Editing a minibinder against an Arabidopsis acyl carrier protein

The target is mitochondrial acyl carrier protein 1 from Arabidopsis thaliana: SSHDDHLSREAVVDRVLDVVKSFPKVDPSKVTPEVHFQNDLGLDSLDTVEIVMAIEEEFKLEIPDKEADKIDSCSLAIEYVYNHPMSS

The starting binder has 89 residues: MSRRELREERREYLREIYERAREVFSDEELDAILDRLDAMEEEEAIREMERILRERGLLEGVPEEEVYLQSRNTIMLLKGYRKERRAAQ

Modelled complex:
Amino acid sequence: SSHDDHLSREAVVDRVLDVVKSFPKVDPSKVTPEVHFQNDLGLDSLDTVEIVMAIEEEFKLEIPDKEADKIDSCSLAIEYVYNHPMSS
Amino acid sequence: MSRRELREERREYLREIYERAREVFSDEELDAILDRLDAMEEEEAIREMERILRERGLLEGVPEEEVYLQSRNTIMLLKGYRKERRAAQ
């Protein structure tokens, strides 16, 4: 069965948004599934790495640095997490 | 320690390493380091970053079990810094 081994996209979205909303600099009302960390939320490179690190912790993933470099929005974070089925 | 507290400590270590590295190394030195790391396999690059950080005392106070993670994350941060710097030129 795939139900227990696979997160729904909606569950991934909800959890990614919650991680991003937990950051003190982030205005939660601006957090959407498409939000860009730097352009829309005004975050810098340190904030962005901290978000990626928090996503790794939330989903128990290790994101290779070359893939992590590309994650600059919620949509890219969601896409990466959803395509790695060992997420919890 | 709670998961929230551990996450906050990891962020604080990373921020401190990042700020110190930018003070200790010139932009030219950081570019040379990153270019050299780009030619390595990921695990090699992380271990090399660890050596560089230790040589300059930038891992003081970081628990041994956190050193690998913080070295990897420092590479990502410095790459982001280089990217921002080049975009501003």
């Amino acid at each position: 069965s795939s139900h227990d081994d696979h997160l729904s996209r909606e569950a991934v979205v909800d959890r990614v948004l919650d991680v991003v909303k937990s950051f003190p600099k982030v205005d939660p009302s601006k957090v959407t599934p498409e939000v860009h960390f730097q352009n829309d939320l005004g975050l810098d490179s340190l904030d962005t790495v901290e978000i990626v690190m928090a996503i790794e912790e939330e989903f128990k993933l290790e994101i290779p640095d070359k893939e992590a470099d590309k994650i600059d929005s919620c949509s890219l974070a969601i896409e990466y997490v959803y395509n790695h089925p060992m997420s919890s | 320690m709670s998961r929230r507290e551990l996450r906050e400590e990891r962020r604080e270590y990373l921020r401190e390493i990042y700020e110190r590295a930018r003070e200790v190394f010139s932009d030219e030195e950081l570019d040379a380091i990153l270019d050299r790391l780009d030619a390595m396999e990921e695990e090699e690059a992380i271990r090399e970053m660890e050596r560089i950080l230790r040589e300059r005392g930038l891992l003081e106070g970081v628990p041994e079990e956190e050193v690998y993670l913080q070295s990897r994350n420092t590479i990502m941060l410095l790459k982001g810094y280089r990217k921002e710097r080049r975009a501003a030129q």

The site is mostly helical. Target L46, V49 and M53 form a hydrophobic patch, bordered by the acidic E50, E56, E57, E62, D65 and D69. The binder meets it mainly through helices 1 and 4. All structures and effects on binding here are computed, not measured. Each mutant is built on and compared with the template, the best design so far.

The first mutant is Y68→R, on helix 4, where the tyrosine has no stable partner. The substitution enhances predicted affinity and enters the template. R68 forms a salt bridge with target E62, so the gain probably comes from pairing with the acidic border.

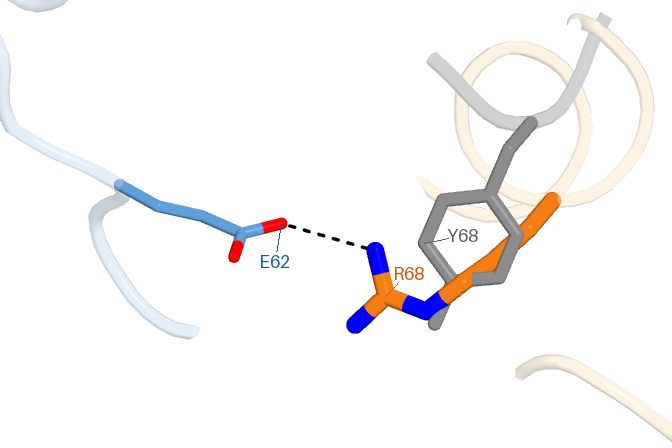
Y68→R beside target E62, with the old side chain gray, the new one orange and the target blue. Throughout, dashed lines are the polar contacts of just the one model drawn; the text counts only contacts that most of the models share.

In R10→Y/Y18→L/G80→E, the original arginine lies against target M53, the tyrosine against target D44 and L46, and the glycine backbone hydrogen-bonds to target S45. Carrying these edits, the binder is expected to attach far less firmly, so the template stays. No reliable pose emerges. A glutamate might crowd the close approach at 80, but no edit is isolated.

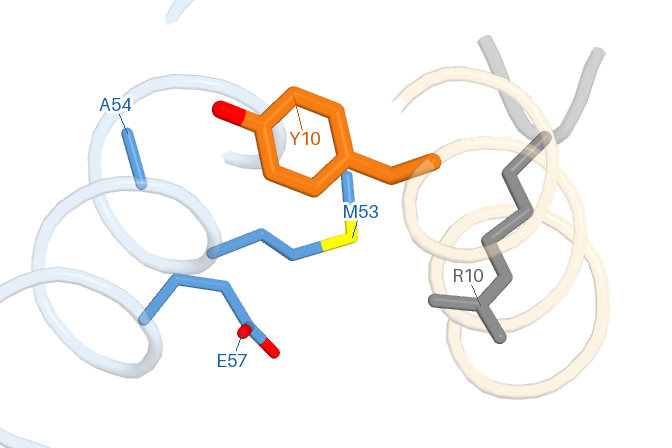
R10→Y with target M53, A54 and E57.

A45→K/G80→A changes a helix 3 alanine without lasting contacts and that same glycine by target S45. Here predicted binding improves greatly, and both edits are kept. The pose shifts, K45 pairs with target D65, and A80 nestles against target S45, L46 and V49. The added charge, the methyl group on the patch, or both could be responsible.

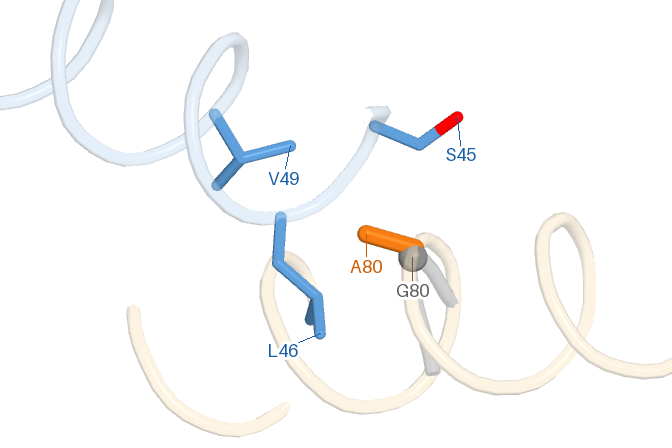
G80→A with target S45, L46 and V49, the old binder superimposed on the new pose.

E42→Y/K45→Y replaces a helix 3 glutamate that grazes target P64 and D65, and the lysine paired with target D65. I'd call this a loser for predicted binding, and it is dropped. Y42 hydrogen-bonds to target E62 and Y45 to target D65, but neutral rings may be a poor exchange for a salt bridge.

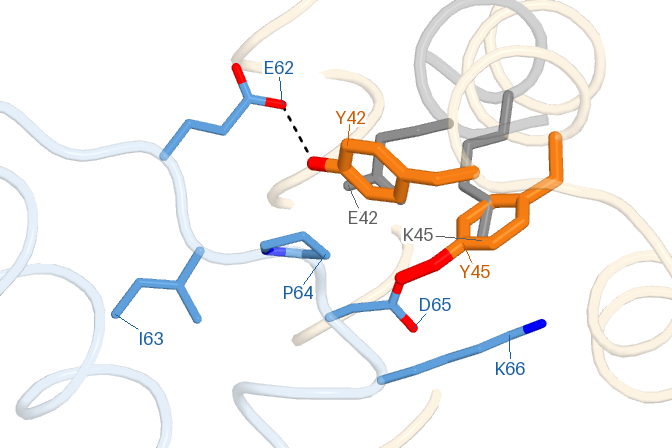
E42→Y/K45→Y with target E62, P64, D65 and K66.

N73→R/M76→Y/E84→R alters helix 4, where N73 touches target M53, M76 covers target V49 and M53, and E84 hydrogen-bonds to both backbone and side chain of target S45. Modelled in the complex, this looks a far weaker binder and is discarded. R73 pairs with target E57, Y76 hydrogen-bonds to target E56, and R84 pairs with target D44 but nears the positive target K25. Losing the bonds to target S45, and binder L77's contact with target V49, may outweigh those additions.

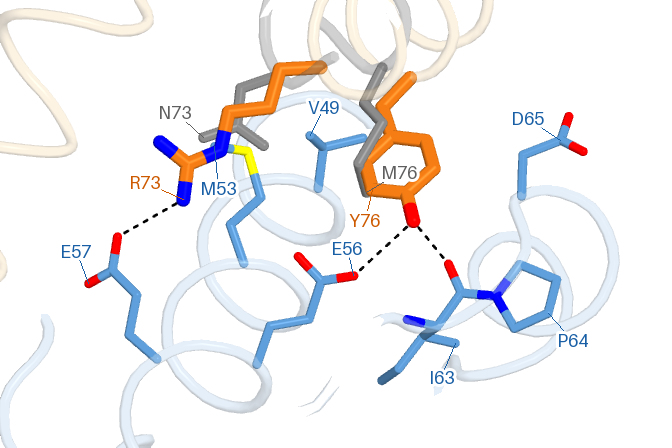
N73→R/M76→Y with target V49, M53, E56 and E57.

L14→A/Y18→F/M76→Q edits residues on the patch: L14 meets target M53, Y18 target L46, and M76 target V49 and M53. The mutant roughly keeps its predicted affinity, and the template stands. A14 only skims target M53, F18 still meets target L46, and Q76 hydrogen-bonds to target D65. New polar contact may offset the lost packing.

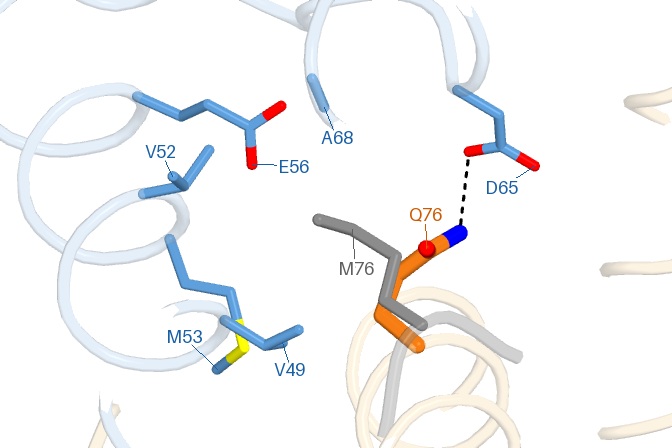
M76→Q with target V49, M53 and D65.

R72→Y/Y81→F/K83→L removes an arginine that bridges target E56 and E62 and bonds to the backbone of target I63, plus two residues that brush target L46 and S45. The substitutions sharply reduce predicted affinity and are dropped. The binder cannot be placed with confidence. I suspect the loss of R72, the best connected of the three, though it is not changed alone.

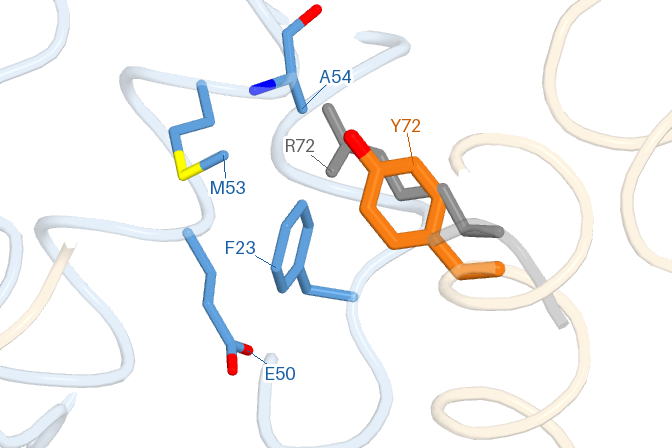
R72→Y with target F23, E50, M53 and A54, the old binder superimposed on the new pose.

L14→A/A80→G/E84→R changes the leucine on target M53, the alanine on the patch and the glutamate holding target S45. With these edits the binder is expected to hold less firmly, so the template remains. A14 hardly reaches target M53, G80 and R84 bond to target S45 through their backbones, and R84 pairs with target D44. Since A14 was tolerated earlier, the missing methyl or glutamate seems the likelier cause.

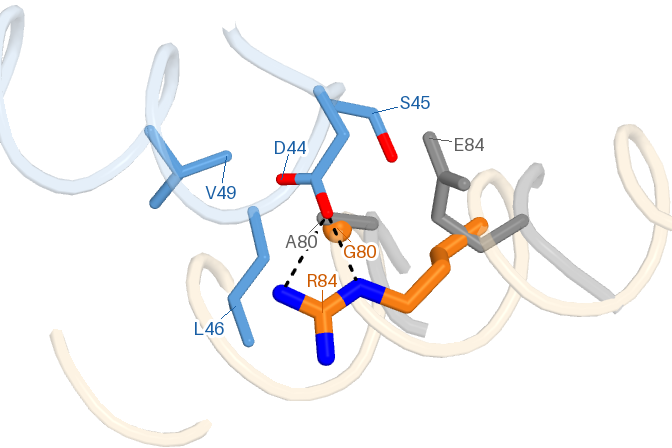
A80→G/E84→R with target D44, S45, L46 and V49.

R11→F/M76→F replaces an arginine loosely touching target F23, E50, A54 and E57, and the methionine over target V49 and M53. Predicted binding holds steady, and neither edit is kept. F11 settles against target S22, F23, P24, E50 and A54, while F76 leaves the patch for target D65. Gains and losses may cancel.

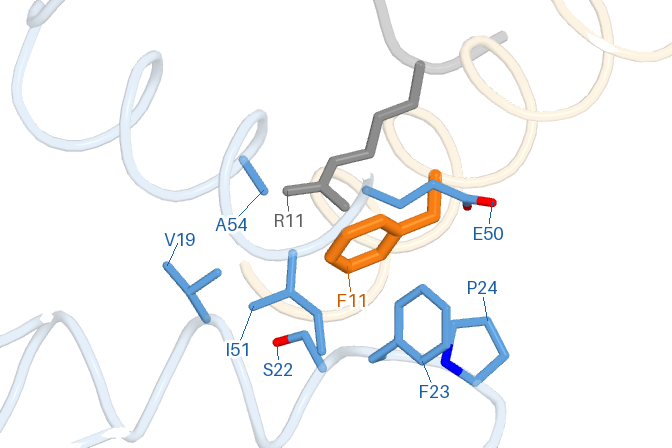
R11→F with target S22, F23, P24, E50 and A54, the old binder superimposed on the new pose.

In Y18→L/E19→L/M76→R, the tyrosine rests on target L46, the glutamate has no regular partner, and the methionine sits on the patch. I'd call this a winner for predicted binding, and it becomes the template. L18 retains target L46 and L19 stays out of contact. R76 touches target V49, pairs with target E56 and bonds to the backbone of target I63. Arginine plausibly suits this boundary between hydrophobic and acidic surface, but the gain belongs to the whole set.

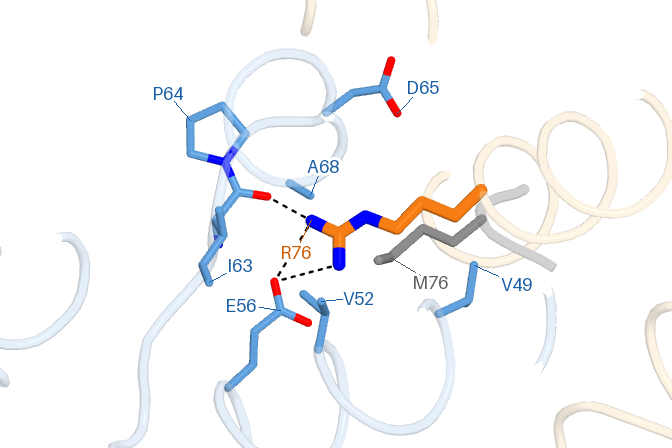
M76→R with target V49, E56 and I63.

R3→K/E42→K/R76→G changes R3, paired with target E58, E42, lying on target P64 and D65, and the new arginine at target E56. In the modelled complex it seems no different as a binder, and the template stays. K3 keeps its salt bridge, K42 gains one with target E62, and G76 makes almost no contact. Either K42 compensates or R76 matters less than its contacts suggest.

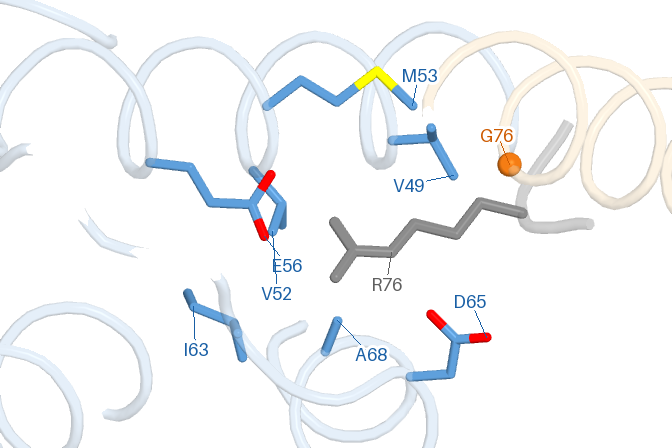
R76→G with target V49, M53, E56 and I63.

R76→L alone removes the links to target E56 and I63. The mutant keeps about the same predicted affinity and is not adopted. L76 leans on target M53 and D65, so a salt bridge here appears dispensable.

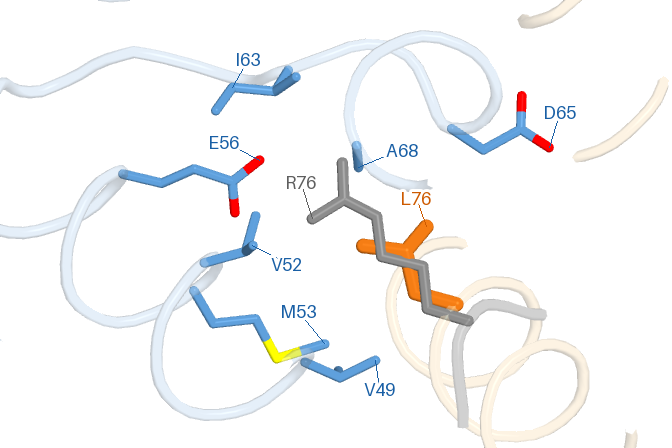
R76→L with target M53, E56 and D65.

R10→M/R11→H/L14→M reworks helix 1, where R10 pairs with target E57, R11 pairs with target E50, and L14 touches target E50 and M53. The substitutions enhance predicted affinity, and all enter the template. Both methionines lie on target E50 and M53, with M10 reaching target A54 and M14 target V49, while H11 hydrogen-bonds to target E50. Flexible nonpolar chains may fit this helix face more closely.

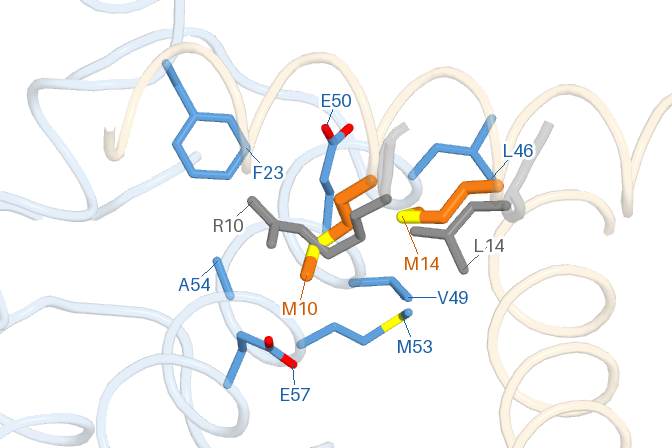
R10→M/L14→M with target V49, E50, M53 and A54.

M10→W/R76→I/K79→R replaces the methionine on target E50, M53 and A54, the arginine now bridging target E56 and D65, and a lysine paired with target D69. Carrying these, the binder is predicted to attach less firmly, and the template holds. W10 only grazes target M53 and E57, I76 covers target V49 and M53, and R79 bridges target D65 and D69. Position 76 has been forgiving, so I suspect the bulky tryptophan fits poorly.

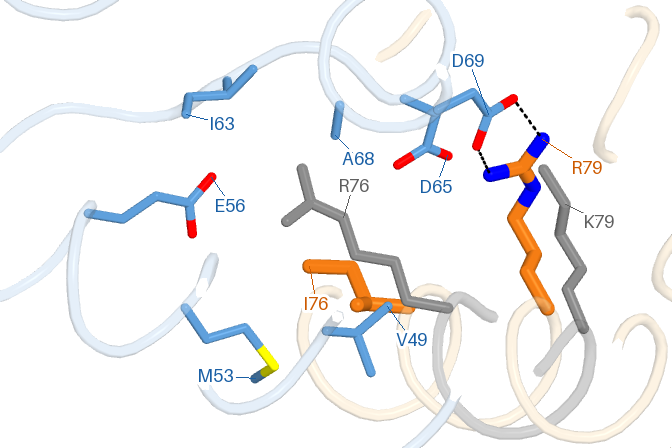
R76→I/K79→R with target V49, M53, D65 and D69.

M10→R reverts just the methionine on target E50, M53 and A54. Predicted binding holds steady, and M10 stays. R10 touches target A54 and regains its salt bridge with target E57, which suggests the earlier helix 1 gain owes more to H11, M14 or both.

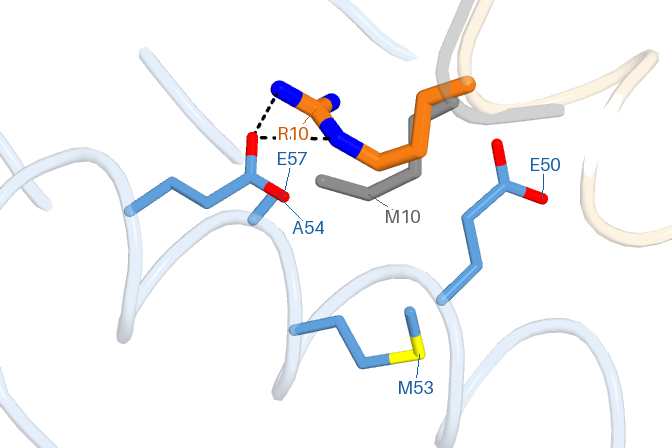
M10→R with target E50, M53, A54 and E57.

The best design carries R10→M/R11→H/L14→M/Y18→L/E19→L/A45→K/Y68→R/M76→R/G80→A. Its interface is confidently modelled, and it is predicted to bind far better than the start.

Its sequence is: MSRRELREEMHEYMREILLRAREVFSDEELDAILDRLDAMEEEEKIREMERILRERGLLEGVPEEEVRLQSRNTIRLLKAYRKERRAAQ

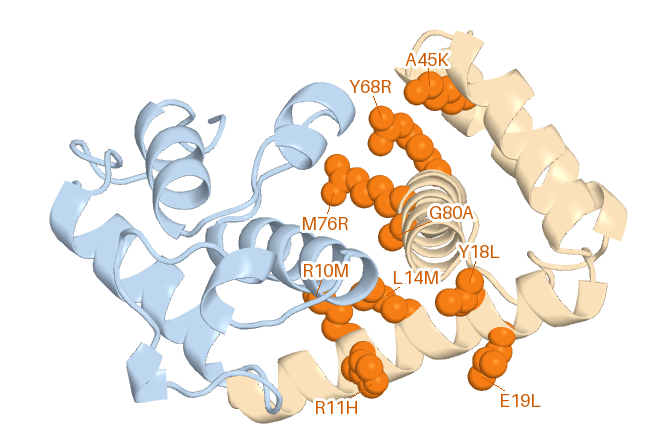
The final complex, with the target pale blue, the binder pale orange and the changed side chains as orange spheres.

The predictions favor a binder that covers target L46, V49 and M53 with modest nonpolar side chains and meets the surrounding acids with positive charge. Binder M14, L18, L77 and the small A80 supply the packing. Binder R68, the only edit to help on its own, pairs with target E62, while R72 pairs with target E56 and K79 with target D69. Binder H11 and E84 add hydrogen bonds to target E50 and S45 respectively. Binder position 10 accepts methionine or arginine, and 76 arginine or leucine. On the less certain evidence of combined edits, the predictions disfavor large aromatics at binder positions 10 and 72, tyrosines at 42 and 45 together, glycine or glutamate at 80, and arginine at 84.